Client: How can a helical binder cover a sheet of greasy and aromatic side chains while accommodating the charges around it? My target is a cupin type-2 domain-containing protein from Sorangium cellulosum.

Target sequence: MTAVALGGCADAPGSAGTHAGEEGHEGGGQARVTTLLTEPLGAAPGLEARVLTVELPPGSSSPAHRHPGQIFAYVLEGTVLTGLDGQPPVRYTQGQTWSEAPGQLHSVSRNESATAPAKLLVFFVTEPGKPVVEPAP

Starting binder: QNYTPKEYLQSPEGKKYYLELFKVVKKATEDVFEENPGAKSKKEKKEVLKKVEKKVVKEVRKFDAQ

The two are predicted to dock like this:
Amino acid sequence: MTAVALGGCADAPGSAGTHAGEEGHEGGGQARVTTLLTEPLGAAPGLEARVLTVELPPGSSSPAHRHPGQIFAYVLEGTVLTGLDGQPPVRYTQGQTWSEAPGQLHSVSRNESATAPAKLLVFFVTEPGKPVVEPAP
Amino acid sequence: QNYTPKEYLQSPEGKKYYLELFKVVKKATEDVFEENPGAKSKKEKKEVLKKVEKKVVKEVRKFDAQ
Repeated sequence: MTAVALGGCADAPGSAGTHAGEEGHEGGGQARVTTLLTEPLGAAPGLEARVLTVELPPGSSSPAHRHPGQIFAYVLEGTVLTGLDGQPPVRYTQGQTWSEAPGQLHSVSRNESATAPAKLLVFFVTEPGKPVVEPAP
Repeated sequence: QNYTPKEYLQSPEGKKYYLELFKVVKKATEDVFEENPGAKSKKEKKEVLKKVEKKVVKEVRKFDAQ
């Protein structure tokens, strides 16, 4: 994730660092994903585990997507509205968890708070080289 | 010998393995929150979250090394 502009500039427009309204980089694709670990699983032939954090800015939504492997999510902070397949969306708060089977549709991903971010710990088991998300239908 | 990663991921053996690993991740996360119940400020909460991240990475590596 390289979208974060460093330098924290309070300077006038036109500097090498983009700054007018760009702090936080909350535009399209608003979730901020940080990879903490990528490691082959010794007992699981040809699979790898990735440990990620995902931060959803206030009011953000993500497009419908799928994951090519197994997802486990734990809410570290805030509240997220999560809808899977055609099921009614569920609100998850700090300490709650859910899982997504390989290829399951993640149809709703939303932080409804106007003021607070939400943060997830995500554990992802997948085939090597697979992206974290794939576009839906 | 010709066992693919996709076949293992969706197999009963694979499901058992990564469900056990998820229990490790969940317990590690819960343990850190239980050990740090007094975090109130943004700074204190951020520090606890860093402990969660470190603990989870450590426990995943430990489980995998067995």

Consultant: The starting design lays three helices across that surface. All structures and effects here come from computational predictions of the interface, not measurements. Mutations are always in the binder, and the residues they touch are the target's.

Client: What about Tyr8→Ile with Phe22→Leu? Tyr8, in helix 1, touches Ala44 and Leu47 and hydrogen-bonds to Ala43's backbone; Phe22, in helix 2, meets Phe72 and Thr97.

Consultant: Computed binding goes down sharply. Ile8 loses the hydrogen bond, and Leu22 trades Thr97 for Phe123. Either lost ring could be responsible.

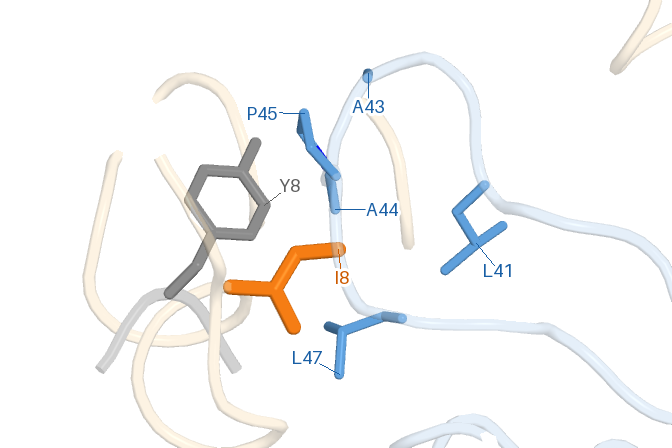
Tyr8→Ile near target Ala43, Ala44 and Leu47, with the old side chain gray, the new orange and target residues blue. These views use one predicted model apiece and draw its polar contacts as dashes; some don't hold up in repeat predictions, and the text doesn't count them.

Client: And Leu9→Ile, Leu21→Arg and Leu49→Phe? Leu9 touches Leu47, Pro102 and Val125; Leu21 meets Phe123; Leu49, in helix 3, meets Leu76.

Consultant: This is a far poorer predicted binder, with no reliable placement. Burying arginine's charge may contribute.

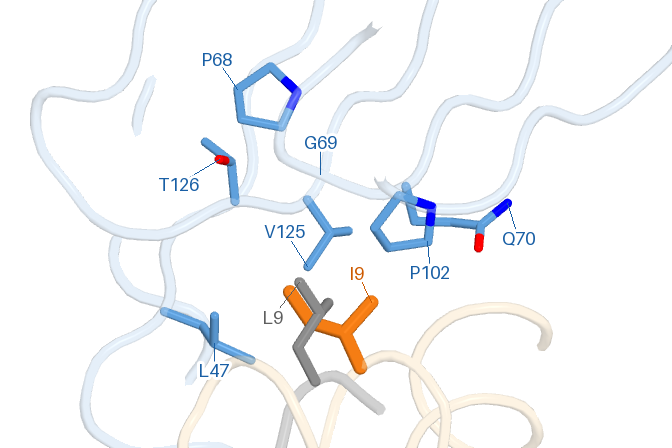
Leu9→Ile near target Leu47, Pro102 and Val125.

Client: Phe22→Val with Glu30→Pro? Phe22 lies against Phe72 and Thr97, and Glu30 against Tyr74.

Consultant: They are predicted to weaken binding greatly. The binder shifts, Val22 keeps only Phe72, and Pro30 has no lasting contact. Valine probably underfills the space, while proline may distort helix 2.

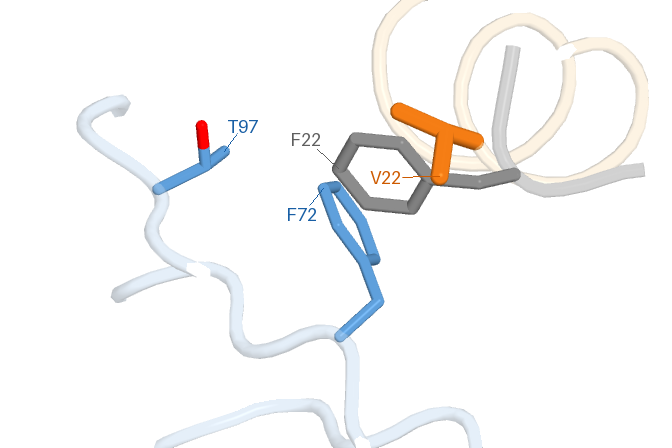
Phe22→Val beside target Phe72 and Thr97.

Client: Tyr17→Leu alone? That helix 2 tyrosine rests on Leu41 and Ala43.

Consultant: Computed binding goes up, making this the baseline for further mutations. Leu17 keeps only Ala43, but binder Leu9 gains Gly69 and Thr126, and binder Gln10 gains Pro102. Perhaps the smaller residue lets helix 1 settle closer.

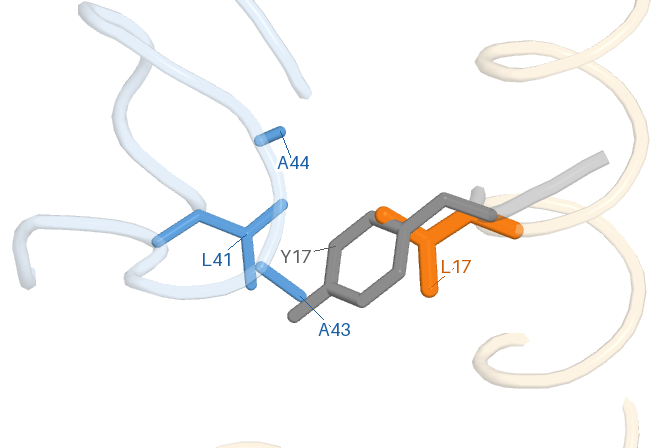
Tyr17→Leu beside target Leu41 and Ala43.

Client: Leu9→Lys, Val56→Gln and Arg61→Met? Leu9 sits in the pocket around Leu47 and Pro102, Val56 touches Val51, and Arg61 forms a salt bridge with Edge residue Glu39.

Consultant: The set is predicted to be very harmful, and its position on the target is uncertain. It plausibly suffers from putting polar groups on greasy patches and removing the bridge.

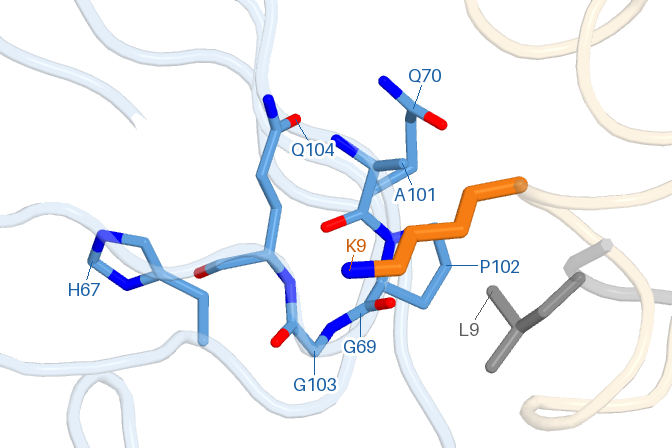
Leu9→Lys, overlaid on the earlier pose, near target Gly69, Gln70 and Pro102.

Client: What of Pro5→Ala, Leu9→Arg and Leu21→Tyr? Pro5 touches Gly46 and Leu47, Leu9 fills its pocket, and Leu21 meets Phe123.

Consultant: Computed binding falls steeply. Ala5's backbone hydrogen-bonds to Glu127, Arg9 bonds to Gln70, and Tyr21 adds Leu41. However, Arg9 abandons Leu47 and Val125, and the new bonds may not repay that lost packing.

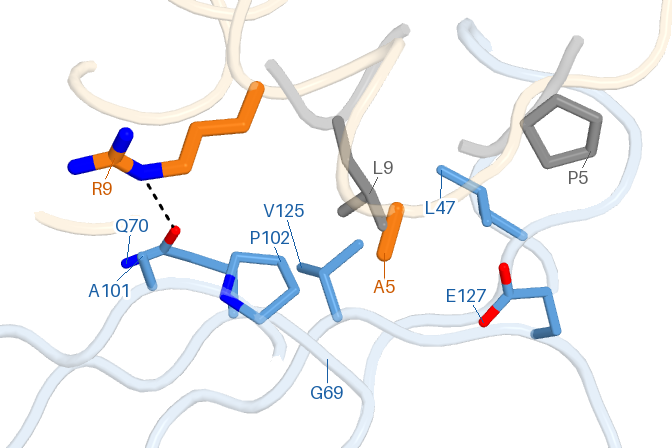
Leu9→Arg and Pro5→Ala near target Gln70, Pro102 and Glu127, with the old binder overlaid on the new pose.

Client: Leu9→Tyr, Gln10→Arg and Glu53→Tyr? Leu9 and Gln10 share Pro102, while Glu53 touches Leu36 and Thr53.

Consultant: That variant is a poorer predicted binder. Tyr53 adds Leu76 and Leu121, and Tyr9 bonds to Pro68's backbone. But Tyr9 loses Val125 and Thr126, and Arg10 leaves Pro102, which may outweigh those gains.

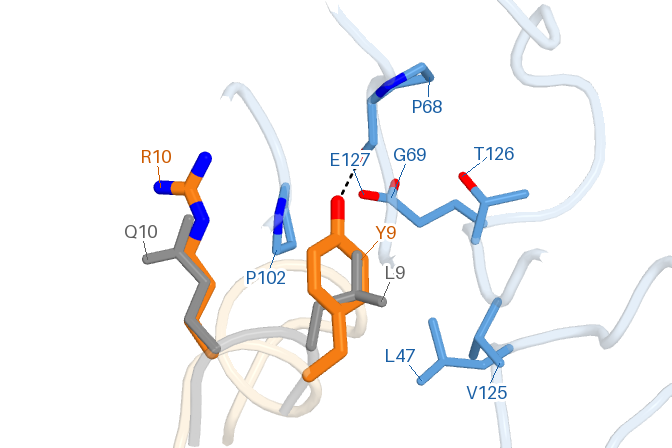
Leu9→Tyr and Gln10→Arg near target Pro68 and Pro102.

Client: Pro5→Tyr, Leu49→Tyr and Val56→Ile? Pro5 contacts Gly46 and Leu47; Leu49, Leu76 and Lys119; Val56, Val51.

Consultant: Together they are predicted to weaken binding. Tyr5 adds Glu127 and Pro128, Tyr49 hydrogen-bonds to Glu77, and Ile56 adds Leu121, while binder Leu9 loses Gly69. These contacts don't readily explain the decline.

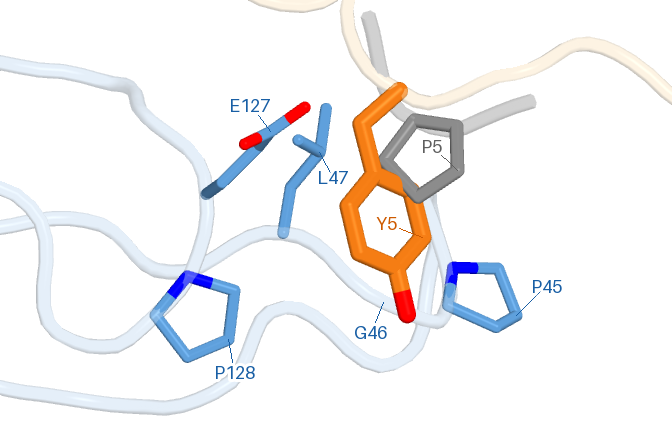
Pro5→Tyr near target Gly46, Leu47, Glu127 and Pro128.

Client: Tyr8→Trp, Val25→Tyr and Arg61→Val? Tyr8 touches Ala44, Val25 faces Leu121 and Phe123, and Arg61 pairs with Glu39.

Consultant: Computed binding drops a long way, and no dependable arrangement emerges. Tyr25 may be too bulky against the sheet, and valine cannot form the salt bridge.

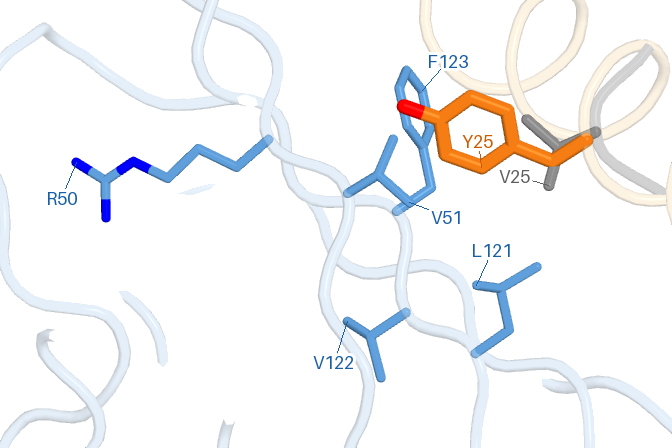
Val25→Tyr, overlaid on the earlier pose, near target Val51, Leu121 and Phe123.

Client: Lys6→Leu with Leu9→Phe? Lys6 only grazes Glu127; Leu9 occupies its pocket.

Consultant: The pair is predicted to be strongly harmful. The binder moves, Leu6 meets Pro102, and Phe9 retains just Leu47 and Val125. The ring may fit awkwardly, though Leu6 could also drive the shift.

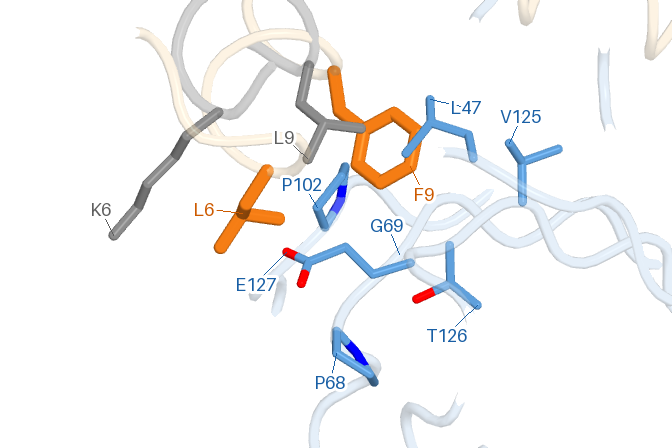
Leu9→Phe and Lys6→Leu near target Leu47, Pro102 and Val125, with the old binder overlaid on the new pose.

Client: Suppose Lys6→Leu comes with Tyr8→Met and Arg61→Lys? The originals brush Glu127, touch Ala44 and pair with Glu39, respectively.

Consultant: That gives a much poorer predicted binder. Leu6 stays peripheral and Met8 adds Leu47, but Lys61 touches Leu37 with no salt bridge. Lysine may lack arginine's reach.

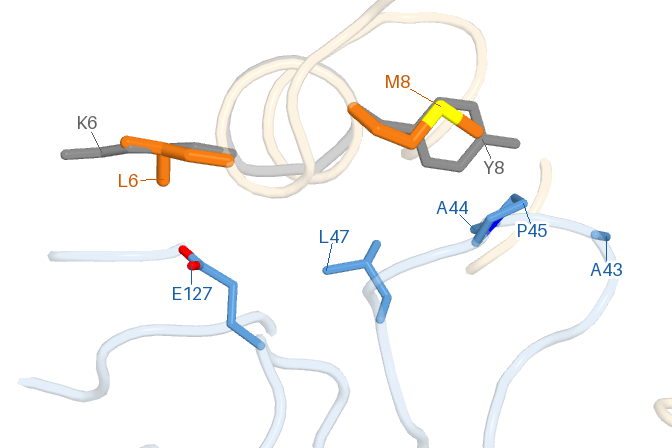
Tyr8→Met and Lys6→Leu near target Ala44, Leu47 and Glu127.

Client: Leu9→Phe, Tyr18→Leu and Glu53→Ile? Leu9 holds its pocket; Tyr18 spans Leu41, Leu47, Gln70, Phe72 and Val125; Glu53 meets Leu36 and Thr53.

Consultant: Computed binding goes down. Phe9 loses Thr126, Ile53 loses Thr53, and Leu18 keeps only Gln70 and Val125. That broad patch probably prefers a ring at position 18.

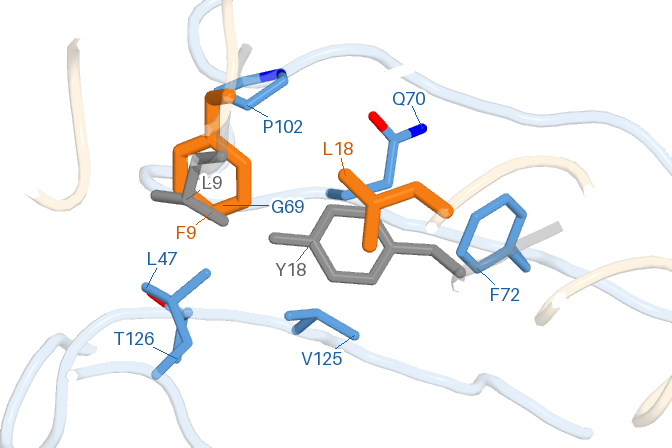
Leu9→Phe and Tyr18→Leu near target Gln70, Phe72 and Val125.

Client: Then Tyr18→Phe with Val25→Ala? Tyr18 covers that patch, and Val25 contacts Leu121 and Phe123.

Consultant: They are predicted to strengthen binding, and both join the baseline. Phe18 keeps tyrosine's partners, Ala25 just skims Leu121, and binder Phe22 gains Ala73. Shedding a hydroxyl may ease burial, or alanine may let helix 2 sit closer.

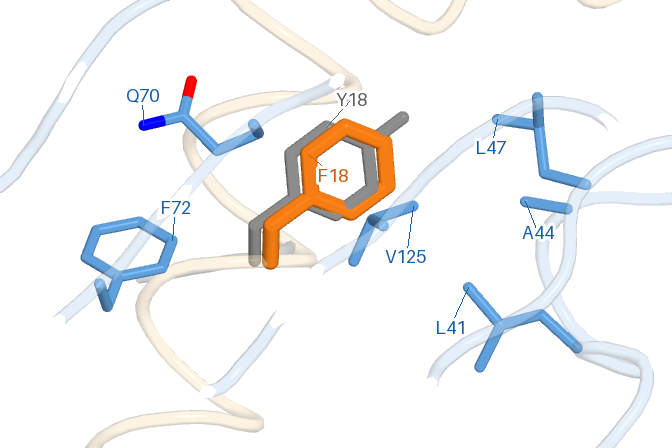
Tyr18→Phe among target Leu41, Leu47, Gln70, Phe72 and Val125.

Client: Leu21→Met? The leucine now touches Leu41 and Phe123.

Consultant: This is a better predicted binder and becomes the baseline. Met21 keeps both partners, while binder Val56 moves from Val51 to Leu121. Flexible methionine may fit more comfortably, though the contacts don't settle why.

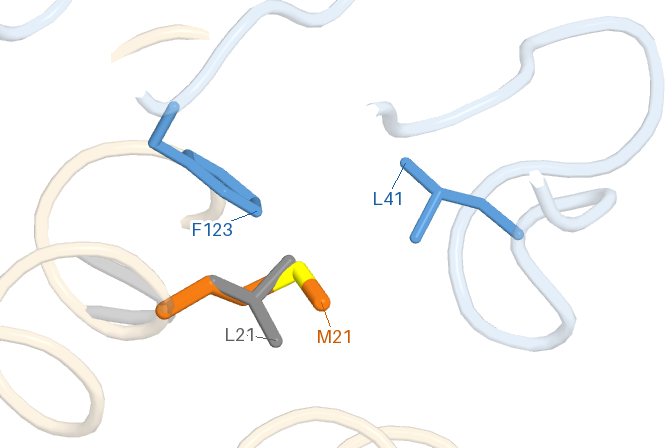
Leu21→Met beside target Leu41 and Phe123.

Client: Gln10→Glu, where glutamine leans on Pro102?

Consultant: It is predicted to be harmless but no real gain, so the baseline stands. Glu10 still touches Pro102, suggesting shape matters more than charge there.

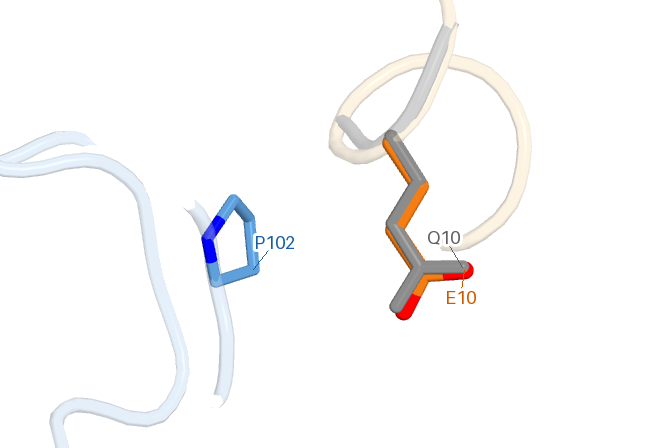
Gln10→Glu beside target Pro102.

Client: Lys23→Gln, Pro37→Ala and Asp64→Asn? Lys23 in helix 2 and Pro37 in a loop have no stable partners. Asp64 touches Leu41 and hydrogen-bonds to the backbone of Gly42 and Ala43.

Consultant: Computed binding rises, and all three enter the baseline. Asn64 keeps Leu41 and bonds to Glu39 and the backbone of Pro40 and Gly42. Its amide can donate hydrogen bonds and probably avoids repelling Glu39. Gln23 and Ala37 still lack steady contacts but could help indirectly.

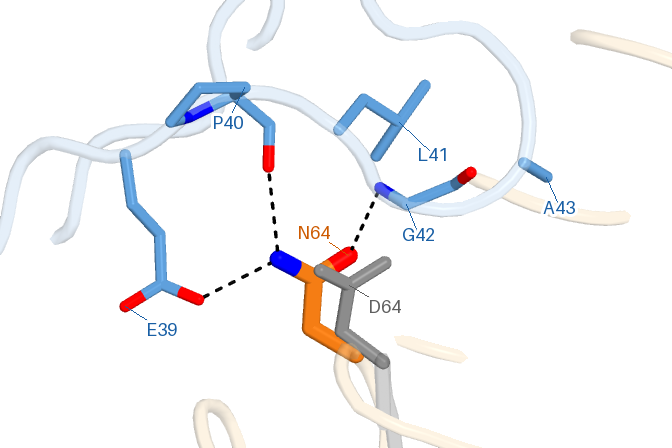
Asp64→Asn near target Glu39, Pro40 and Gly42.

Client: Val57→Ile, where helix 3 meets Leu36 and Leu37?

Consultant: Computed binding is about level, so valine stays. Ile57 has the same partners; its extra carbon apparently adds little.

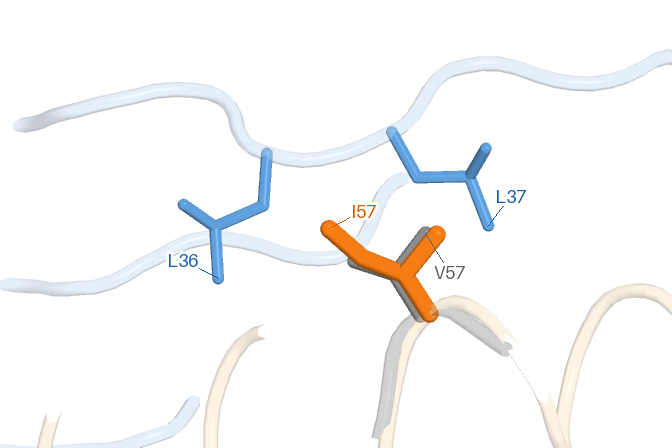
Val57→Ile beside target Leu36 and Leu37.

Client: Leu9→Met? Leucine currently contacts Leu47, Gly69, Pro102 and Val125.

Consultant: It is a comparable predicted binder, and the baseline keeps leucine. Met9 touches only Leu47 and Pro102, but a flexible nonpolar chain seems acceptable.

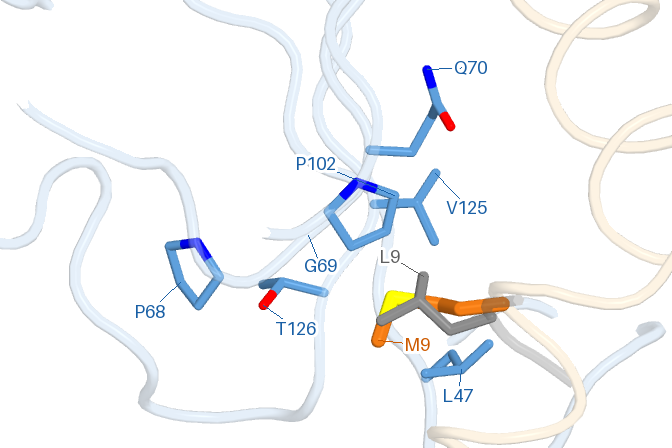
Leu9→Met near target Leu47, Gly69, Pro102 and Val125.

Client: Glu30→Asp, where glutamate rests against Tyr74?

Consultant: Predicted binding hardly changes, so glutamate remains. Asp30 hydrogen-bonds to Tyr74, perhaps an even trade for the packing.

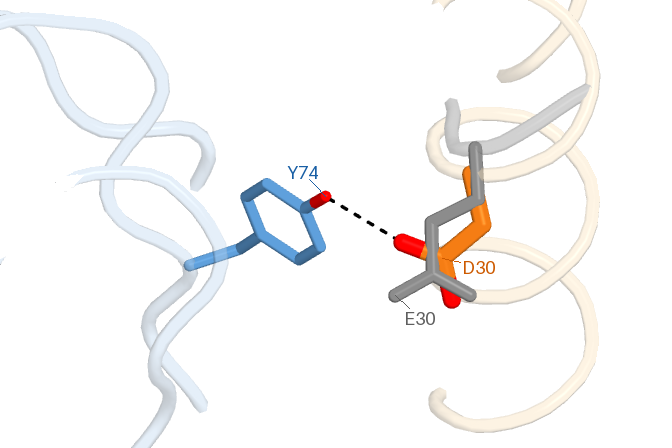
Glu30→Asp beside target Tyr74.

Client: Which design is best overall?

Consultant: The one carrying Tyr17→Leu, Tyr18→Phe, Leu21→Met, Lys23→Gln, Val25→Ala, Pro37→Ala and Asp64→Asn. It is a far better predicted binder than the start, with a confidently modelled interface.

Final binder: QNYTPKEYLQSPEGKKLFLEMFQVAKKATEDVFEENAGAKSKKEKKEVLKKVEKKVVKEVRKFNAQ

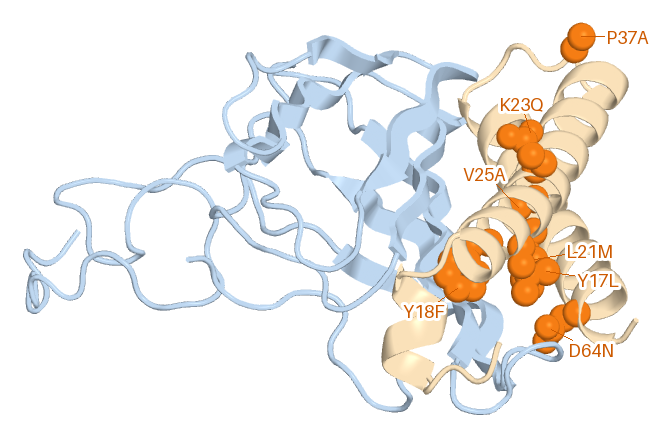
The final complex, with the target pale blue, the binder pale orange and changed side chains as orange spheres.

Client: So what does this target want?

Consultant: The predictions favor a fitted nonpolar core. On the binder, that means rings at 18 and 22 over target Phe72, methionine at 21 against Leu41 and Phe123, leucine or methionine at 9 by Leu47 and Pro102, and modest side chains at 17 and 25. Aliphatic residues at 49, 56, 57 and 60 cover the neighboring strands. At the rim, they favor binder Arg61 pairing with target Glu39, and a neutral amide at 64 bonding to the nearby backbone.

They argue against charges or rings at 9, arginine at 21, bulk at 25, proline within helix 2, and giving up Tyr8, the central rings or Arg61. Those warnings come from combined mutations, so each is an inference.